Student: Which surface of the target does this antibody Fv cover? The target is the bacterial hydrogenase maturation factor HypA: MHELSITGQLLDITLEHAEKAMASRVLKVNLVIGDLTGFSEESIKFYFDILSEGTKANKALLYVTRVPVLVRCGQCRTEFTPGDRTWRCPLCEGAFDEIVKGREFYVESIEVE

The starting heavy chain (HC) and light chain (LC) are: VH: QVQLQESGPGLVKPSETLSLTCTVSGFSVSLHDLHWVRQAPGKGLEWLGVIKDGGNAHYNTPFTSRLTISVDTSKNQFSLKLSSVTAADTAVYYCARQFSPPLDHWGQGTLVTVSS VL: EIVLTQSPDFQSVTPKEKVTITCRASQSVFLKLHWYQQKPDQSPKLLIKHAILLQSGIPSRFSGSGSGTDFTLTINSLEAEDAATYYCQQNYGSTITFGQGTKLEIK

Predicted starting complex, target first:
């Protein structure tokens, strides 16, 4: 139910934007998802189709842009994307001290009519 | 702030038409599905019908011959007319807004008594 | 028409106890089931949407579960202010229906 809850929030945000735009229908939702969130795009699309039925967002296309994890080395300040098995800096083998990108989850834009 | 307020006569004679208006603020009637729900004294909630943001109305089956729901976008209002009323139509009448599928905001309700 | 049957019709409950109210649909409504609270002489207030999602401003002691035909509203530590009638509502079909209501009273 992790994706169900976040998709409900996504739908609420989408409908709020449509109201502010005085739209009669939502055609497309541009969603940004960071890879560190662990959210499944497939699951979000599945629940969005179910929850949006009967709303202005019914049958809206959900377009997802993924954001890779980017961290900053605590020693040399190099920004890098961790590998599958290691989160050590590729230049100095130091540990990261900051997550720069990868936690995003937001509606970037909607297309309406 | 989203608000809905019912208005209309509190007393209607049998066989006449019950007429109510819902005045809304904080949103446009043209952008939301808008509902009427009633509750007879001491009883549960009964859905009457909806007017969708495209202007099409859908009515609960027992009311299809007697009920009209309409919208006036220039006044930001929507209304209910229930013809040929009897004592069984005595109830508190609520207007409500659909934001997502649920009815997220309701009016305070108005009691309509059908009596001679 | 989709019929929603709540259980129990009435329950008298001690404060701080866990309360469970059920709603059964005559056919699947998927996640299109919502819960409302109505205090005496007040209009209904939305608590839970889409079976499980807590409406903004509602205390976290309220939760919903279920999908399809069997749904549950839970109050995880009853407060005196929770004395009210609770209704489930579905909007899967072209018509909206409500359950018959469950009245909670404080012992």
């Amino acid at each position: 139910m992790h994706e169900l809850s976040i998709t409900g929030q996504l739908l609420d945000i989408t409908l709020e934007h449509a109201e502010k735009a005085m739209a009669s229908r939502v055609l497309k939702v541009n969603l940004v998802i960071g890879d560190l969130t662990g959210f499944s795009e497939e699951s979000i699309k599945f629940y969005f189709d179910i929850l949006s039925e009967g709303t202005k967002a019914n049958k809206a296309l959900l377009y997802v842009t993924r954001v890779p994890v980017l961290v900053r080395c605590g020693q040399c300040r190099t920004e890098f994307t961790p590998g599958d098995r290691t989160w050590r800096c590729p230049l100095c083998e130091g540990a990261f001290d900051e997550i720069v990108k990868g936690r995003e989850f937001y509606v970037e834009s909607i297309e309406v009519e | 702030q989203v608000q809905l307020q019912e208005s209309g006569p509190g007393l209607v004679k049998p066989s006449e038409t019950l007429s109510l208006t819902c005045t809304v603020s904080g949103f446009s009637v043209s952008l939301h599905d808008l509902h009427w729900v009633r509750q007879a004294p001491g009883k549960g909630l009964e859905w009457l019908g909806v007017i969708k943001d495209g202007g099409n109305a859908h009515y609960n089956t027992p009311f299809t011959s007697r009920l009209t729901i309409s919208v006036d976008t220039s006044k930001n209002q929507f209304s209910l007319k229930l013809s040929s009323v009897t004592a069984a139509d005595t109830a508190v009448y609520y207007c409500a807004r659909q934001f997502s599928p649920p009815l997220d905001h309701w009016g305070q309700g108005t009691l309509v008594t059908v009596s001679s | 028409e989709i019929v929603l049957t709540q259980s129990p019709d009435f329950q008298s409950v001690t404060p701080k106890e866990k309360v469970t109210i059920t709603c059964r649909a005559s056919q699947s409504v998927f996640l299109k089931l919502h819960w409302y609270q109505q205090k005496p002489d007040q209009s209904p207030k939305l608590l839970i949407k889409h079976a499980i999602l807590l409406q903004s401003g509602i205390p976290s002691r309220f939760s919903g579960s279920g999908s399809g035909t069997d749904f549950t509203l839970t109050i995880n530590s009853l407060e005196a202010e929770d004395a009210a009638t609770y209704y489930c509502q579905q909007n899967y079909g072209s018509t909206i229906t409500f359950g018959q209501g469950t009245k909670l009273e404080i012992k």

Tutor: It covers two helices and the loops that follow them, a surface that mixes leucines with charged side chains. Structures and outcomes alike are computed rather than measured, with each effect judged by comparing modelled interfaces. Numbering runs sequentially along each chain, and residues without an HC or LC label are the target's.

Student: The first round changes HC aspartate 53 to isoleucine and LC asparagine 91 to threonine. What happens?

Tutor: Predicted affinity increases, and this design becomes the incumbent. In CDR-H2, HC Asp53 only grazes Ser24 and Lys56, whereas isoleucine rests against Lys56, plausibly along the lysine's hydrocarbon stem. LC position 91, in CDR-L3, has no lasting contact either way. Neither swap can be credited alone.

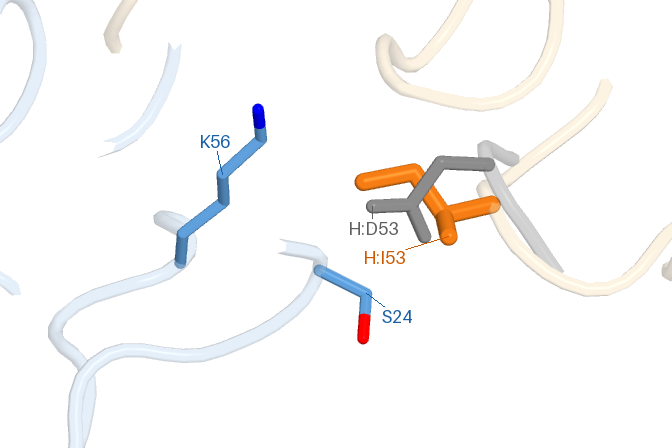
HC aspartate 53 to isoleucine near Ser24 and Lys56, with the old side chain gray, the new one orange and target residues blue. Here and below, any dashes link polar atoms that lie close in one sampled model; the text counts only contacts that most of the models share.

Student: What about HC serine 100 to proline with LC leucine 31 to histidine?

Tutor: Predicted affinity decreases sharply, so the incumbent stays. HC Ser100 in CDR-H3 brushes Leu11, Leu15 and Thr55, and LC Leu31 in CDR-L1 lies against Leu4. The variant cannot be placed reliably on the target, so its contacts are unknown. Proline may distort the loop, or histidine may fit poorly.

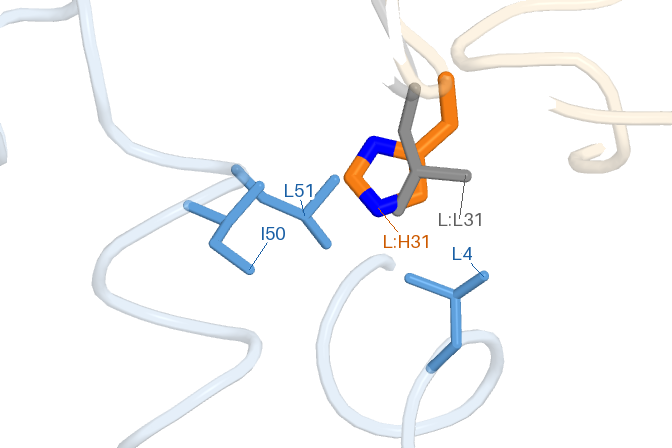
LC leucine 31 to histidine, beside Leu4, Ile50 and Leu51.

Student: And HC serine 100 to glycine, alone?

Tutor: The swap decreases predicted affinity and is dropped. Glycine still skims Leu15 and Thr55 but no longer reaches Leu11. So faint a contact explains little, though added loop flexibility could contribute.

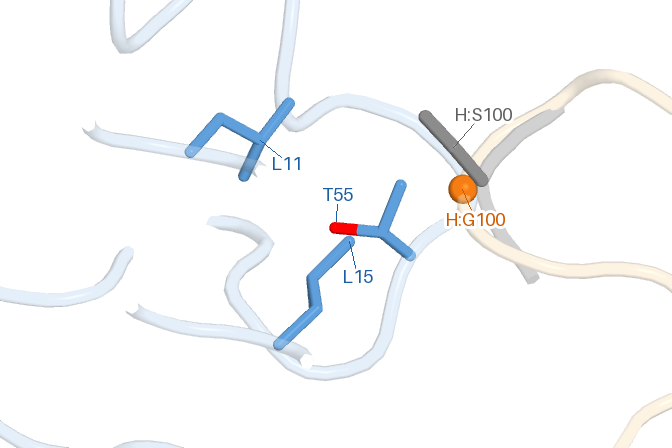
HC serine 100 to glycine, with Leu11, Leu15 and Thr55.

Student: What comes of HC aspartate 104 to threonine?

Tutor: A large increase in predicted affinity, and a new incumbent. Neither side chain at this CDR-H3 position steadily touches the target, and HC His32 even loses its hydrogen bond to Glu19, so the contacts don't explain the gain. Removing the charge may change how the loop settles.

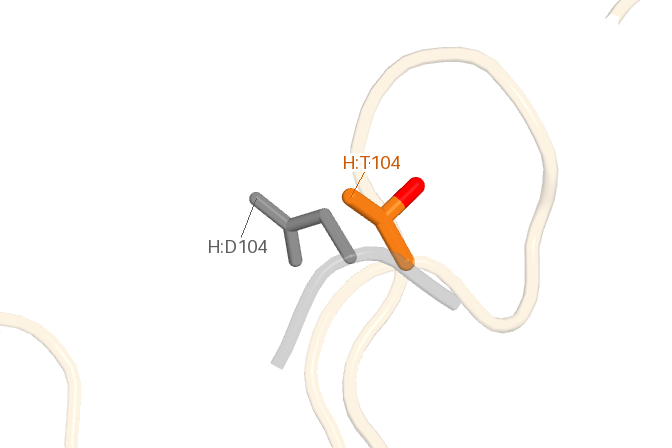
HC aspartate 104 to threonine, with no target residue close enough to draw.

Student: Next is HC leucine 31 to glutamine with LC histidine 50 to tyrosine.

Tutor: Predicted affinity decreases greatly, and neither is kept. In CDR-H1, glutamine retains leucine's contact with Met22 and its backbone hydrogen bond to Lys56, and adds another bond to Lys56, but loses Ser24. In CDR-L2, tyrosine stays against Leu51 and bonds to its backbone. Elsewhere, HC His32 regains its bond to Glu19 and LC Lys32 forms a salt bridge with Glu53, while HC Gln98 loses its bond to the Gly54 backbone. The added polar contacts apparently fail to repay the losses.

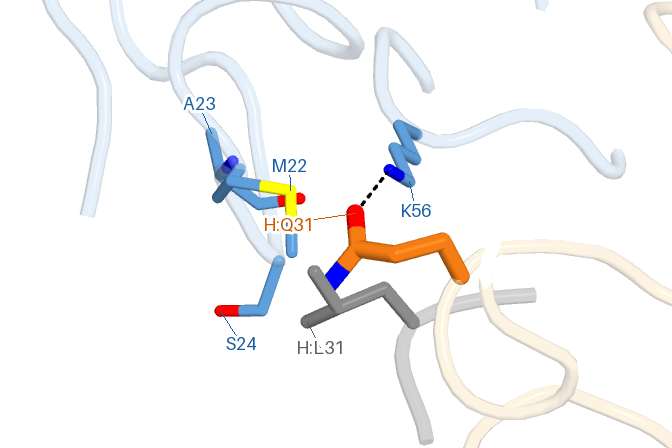
HC leucine 31 to glutamine, among Met22, Ala23, Ser24 and Lys56.

Student: How do HC proline 101 to threonine and LC alanine 51 to valine fare?

Tutor: Together they increase predicted affinity, and both join the incumbent. HC Pro101 has no stable contact at this stage, while threonine brings this part of CDR-H3 against Gly54, where the absence of a side chain allows close approach. LC position 51 in CDR-L2 stays off the target, but LC Leu31 and LC Lys32 now lean on Leu51. Either swap could be behind that closer fit.

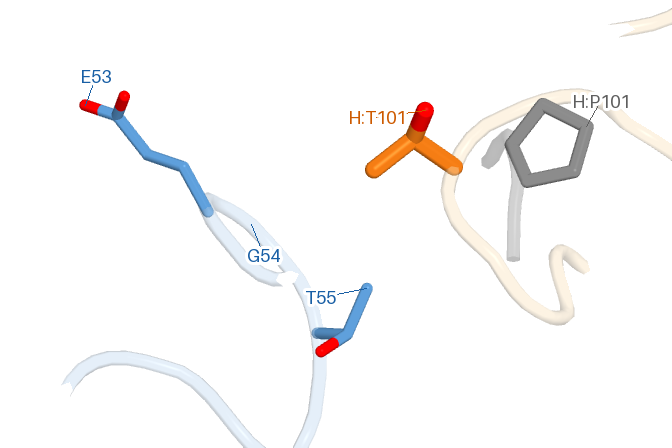
HC proline 101 to threonine, alongside Glu53, Gly54 and Thr55.

Student: What does LC isoleucine 52 to glutamate do?

Tutor: Predicted affinity is essentially unchanged, and isoleucine stays. Both side chains at this CDR-L2 position meet Leu4. Glutamate's carbon stem probably supplies the contact while its charge faces water.

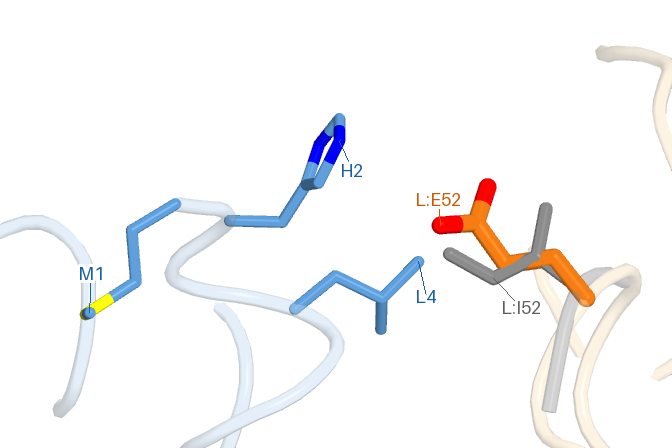
LC isoleucine 52 to glutamate, near Met1, His2 and Leu4.

Student: And HC phenylalanine 99 to asparagine with LC lysine 49 to asparagine?

Tutor: That brings a steep decrease in predicted affinity, and the incumbent stands. HC Phe99 in CDR-H3 spans Asp12, Leu15 and Glu16, while the framework residue LC Lys49 forms a salt bridge with Asp12. With two asparagines, no trustworthy arrangement emerges. Losing both ring and charge probably undoes the hold on this helix, though their shares are unknown.

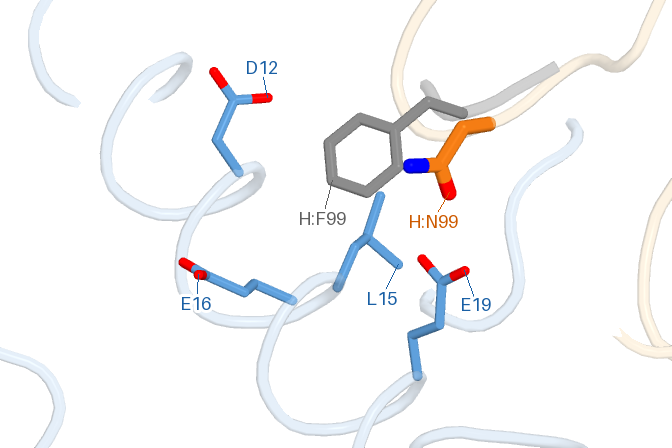
HC phenylalanine 99 to asparagine, with Asp12, Leu15, Glu16 and Glu19.

Student: What about HC histidine 58 to aspartate?

Tutor: Predicted affinity holds level, and the swap is not kept. This CDR-H2 position makes no persistent contact with either side chain, which may be why the new charge matters little.

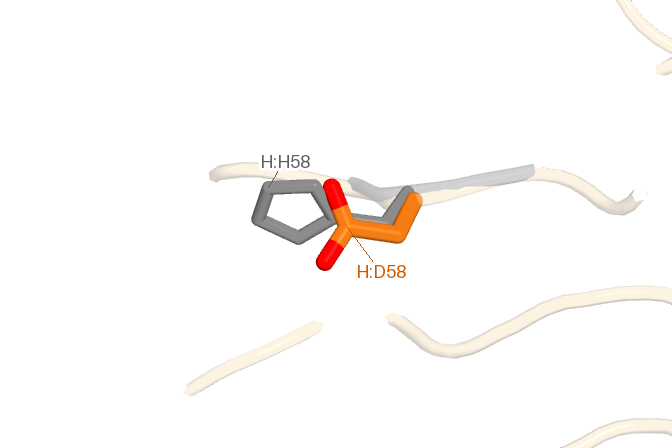
HC histidine 58 to aspartate, with no target residue within drawing range.

Student: This round pairs HC aspartate 33 to phenylalanine with HC proline 102 to methionine.

Tutor: Predicted affinity decreases, so both are discarded. In CDR-H1, phenylalanine only grazes Gly54, as aspartate does, and HC position 102 in CDR-H3 stays out of contact. LC Lys32 gains a contact with Ile50, which doesn't explain a loss. The cost may lie in the shape of the antibody's own loops.

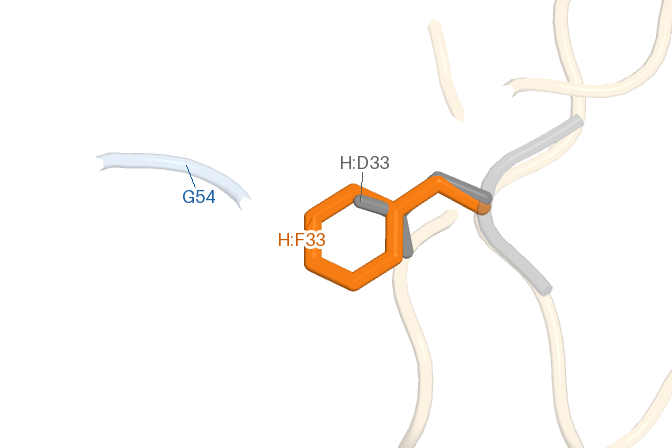
HC aspartate 33 to phenylalanine, near Gly54.

Student: What does HC serine 100 to glycine do on the present incumbent?

Tutor: This time predicted affinity hardly moves, and serine remains. Its glancing contacts with Leu11, Asp12, Leu15, Leu51 and Thr55 give way to equally light ones with Leu15, Gly54 and Thr55. The cost of glycine seems to depend on the surrounding sequence.

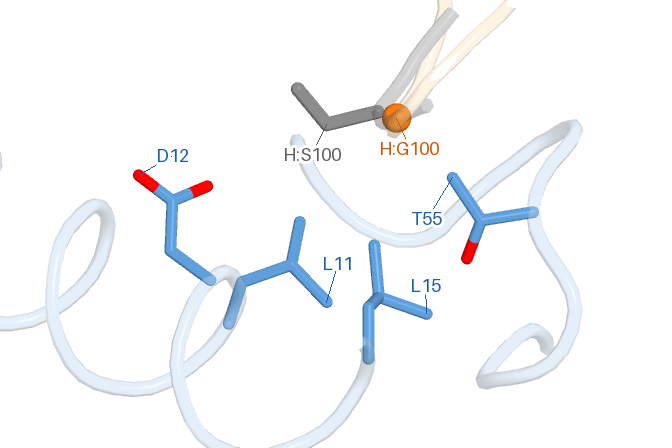
HC serine 100 to glycine, with Leu11, Asp12, Leu15 and Thr55.

Student: And HC histidine 32 to asparagine with LC phenylalanine 30 to isoleucine?

Tutor: There is no clear change in predicted affinity, and the incumbent holds. Asparagine gives up histidine's contact with Glu19 in CDR-H1, and HC Phe99 loses Asp12. In CDR-L1, isoleucine reaches Ile50, where phenylalanine has no steady partner. The changes may cancel, or each may be minor.

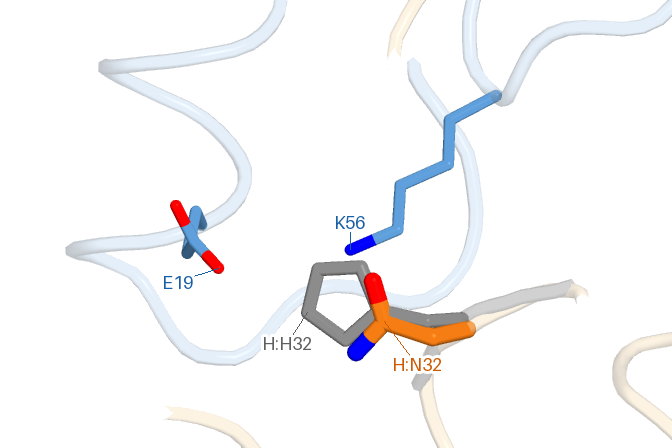
HC histidine 32 to asparagine, near Glu19 and Lys56.

Student: What follows from HC isoleucine 53 to leucine with LC histidine 50 to leucine?

Tutor: Predicted affinity decreases markedly, and both are dropped. HC Leu53 meets Ser24 instead of Lys56, while LC Leu50 keeps the contact with Leu51. HC Thr101 also leaves Gly54, LC Leu31 leaves Ile50, and LC Lys32 loses its bond to the Leu51 backbone. That suggests loosening along the second helix and its loop, from either swap or both.

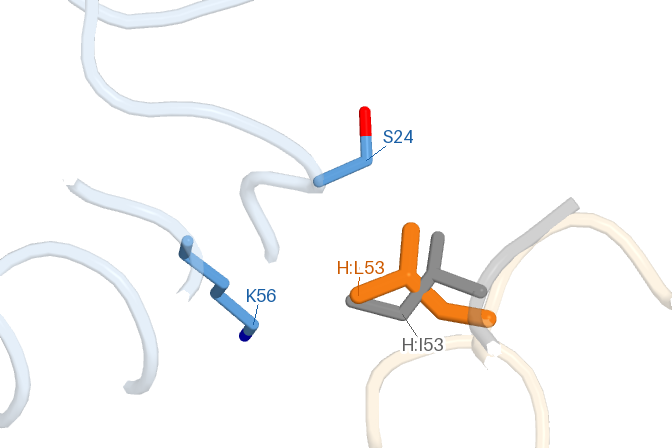
HC isoleucine 53 to leucine, beside Ser24 and Lys56.

Student: How about HC serine 100 to glycine with LC leucine 31 to glutamate?

Tutor: Predicted affinity stays about the same, and neither is adopted. Glycine again skims Leu15, Gly54 and Thr55. LC Leu31 now covers Leu4, Tyr47, Ile50 and Leu51, and glutamate keeps only Leu4 and Tyr47. LC Lys32 loses its bond to the Leu51 backbone, but it and LC Phe30 settle on Ile50, and LC Ile52 reaches Ser5. These neighbours may compensate.

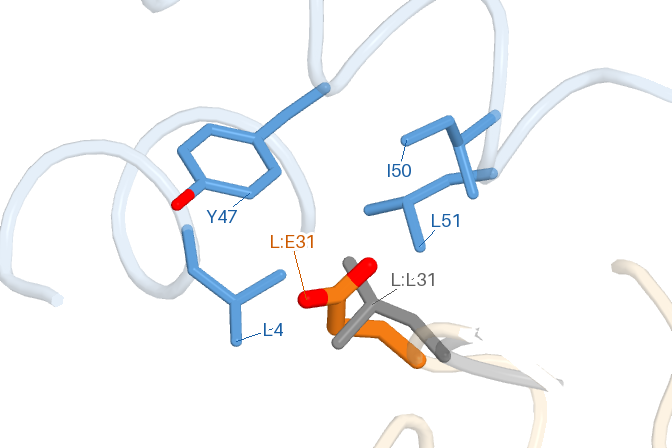
LC leucine 31 to glutamate, among Leu4, Tyr47, Ile50 and Leu51.

Student: And HC threonine 101 to lysine with LC leucine 31 to tryptophan?

Tutor: A large decrease in predicted affinity leaves the incumbent in place. Lysine still meets Gly54, and tryptophan trades Leu51 for Phe46. LC Lys32 loses its bond to the Leu51 backbone while gaining Ile50 and a salt bridge with Glu53, and LC Ile52 gains Ser5. Similar shifts are harmless in the previous round, so the added bulk or lysine's charge is a likelier cause.

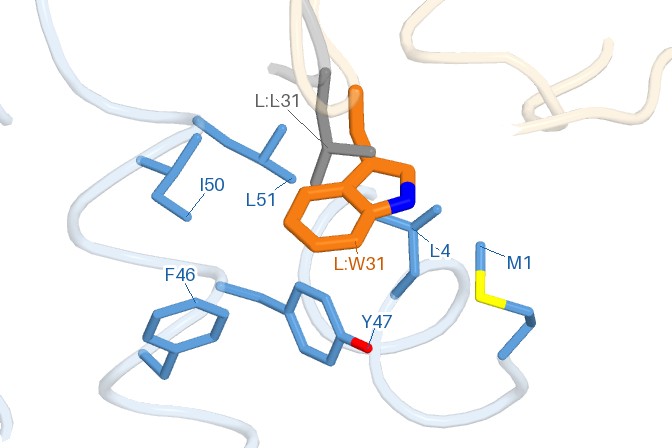
LC leucine 31 to tryptophan, with Leu4, Phe46, Tyr47, Ile50 and Leu51.

Student: What does LC histidine 50 to tyrosine do alone?

Tutor: It leaves predicted affinity roughly unchanged, so histidine stays. Tyrosine keeps the contact with Leu51 and bonds to its backbone, while LC Lys32 lets go of Leu51, rests on Ile50 and pairs with Glu53. This looks like an even exchange. It points to HC Gln31 as the trouble in the earlier pair, although the incumbent has changed since.

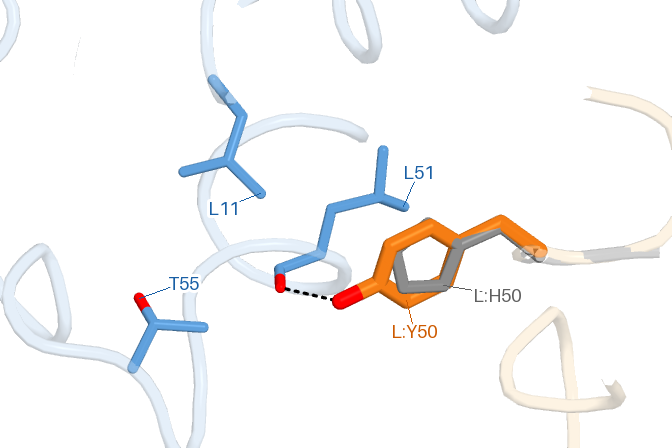
LC histidine 50 to tyrosine, near Leu11, Leu51 and Thr55.

Student: Which design is best overall?

Tutor: The incumbent carrying HC Ile53, HC Thr101, HC Thr104, LC Val51 and LC Thr91. Its predicted affinity is far above the starting design's, and its interface is modelled with confidence. Its sequence is: VH: QVQLQESGPGLVKPSETLSLTCTVSGFSVSLHDLHWVRQAPGKGLEWLGVIKIGGNAHYNTPFTSRLTISVDTSKNQFSLKLSSVTAADTAVYYCARQFSTPLTHWGQGTLVTVSS VL: EIVLTQSPDFQSVTPKEKVTITCRASQSVFLKLHWYQQKPDQSPKLLIKHVILLQSGIPSRFSGSGSGTDFTLTINSLEAEDAATYYCQQTYGSTITFGQGTKLEIK

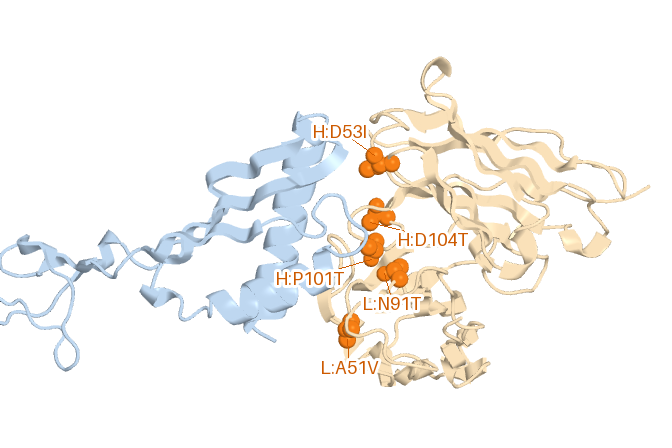
The whole final complex, with the target pale blue, the binder pale orange and side chains that differ from the start as orange spheres.

Student: So what does this target want from a binder?

Tutor: Along the first helix, the predictions favor an aromatic HC Phe99 over Leu15, flanked by positive charges: LC Lys49 for Asp12 and HC Arg97 for Glu19. Around Leu4 and Leu51, they favor moderate-sized side chains at LC positions 31 and 52, where glutamate is tolerated, a ring at LC position 50, and LC Lys32 bonding to the target's backbone. The target's loops suit nonpolar HC Leu31 on Met22 and HC Ile53 on Lys56, with neutral, polar HC Gln98 and HC Thr101 at Gly54. Threonine is strongly favored over aspartate at HC position 104, despite making no contact.

The predictions disfavor stripping the ring and charge from HC Phe99 and LC Lys49 together. Other suspects, all seen only in pairs, are glutamine at HC position 31, leucine at HC position 53 or LC position 50, proline at HC position 100, rings at LC position 31, and larger residues at HC positions 33, 101 and 102. Extra hydrogen bonds and salt bridges do not by themselves ensure higher predicted affinity.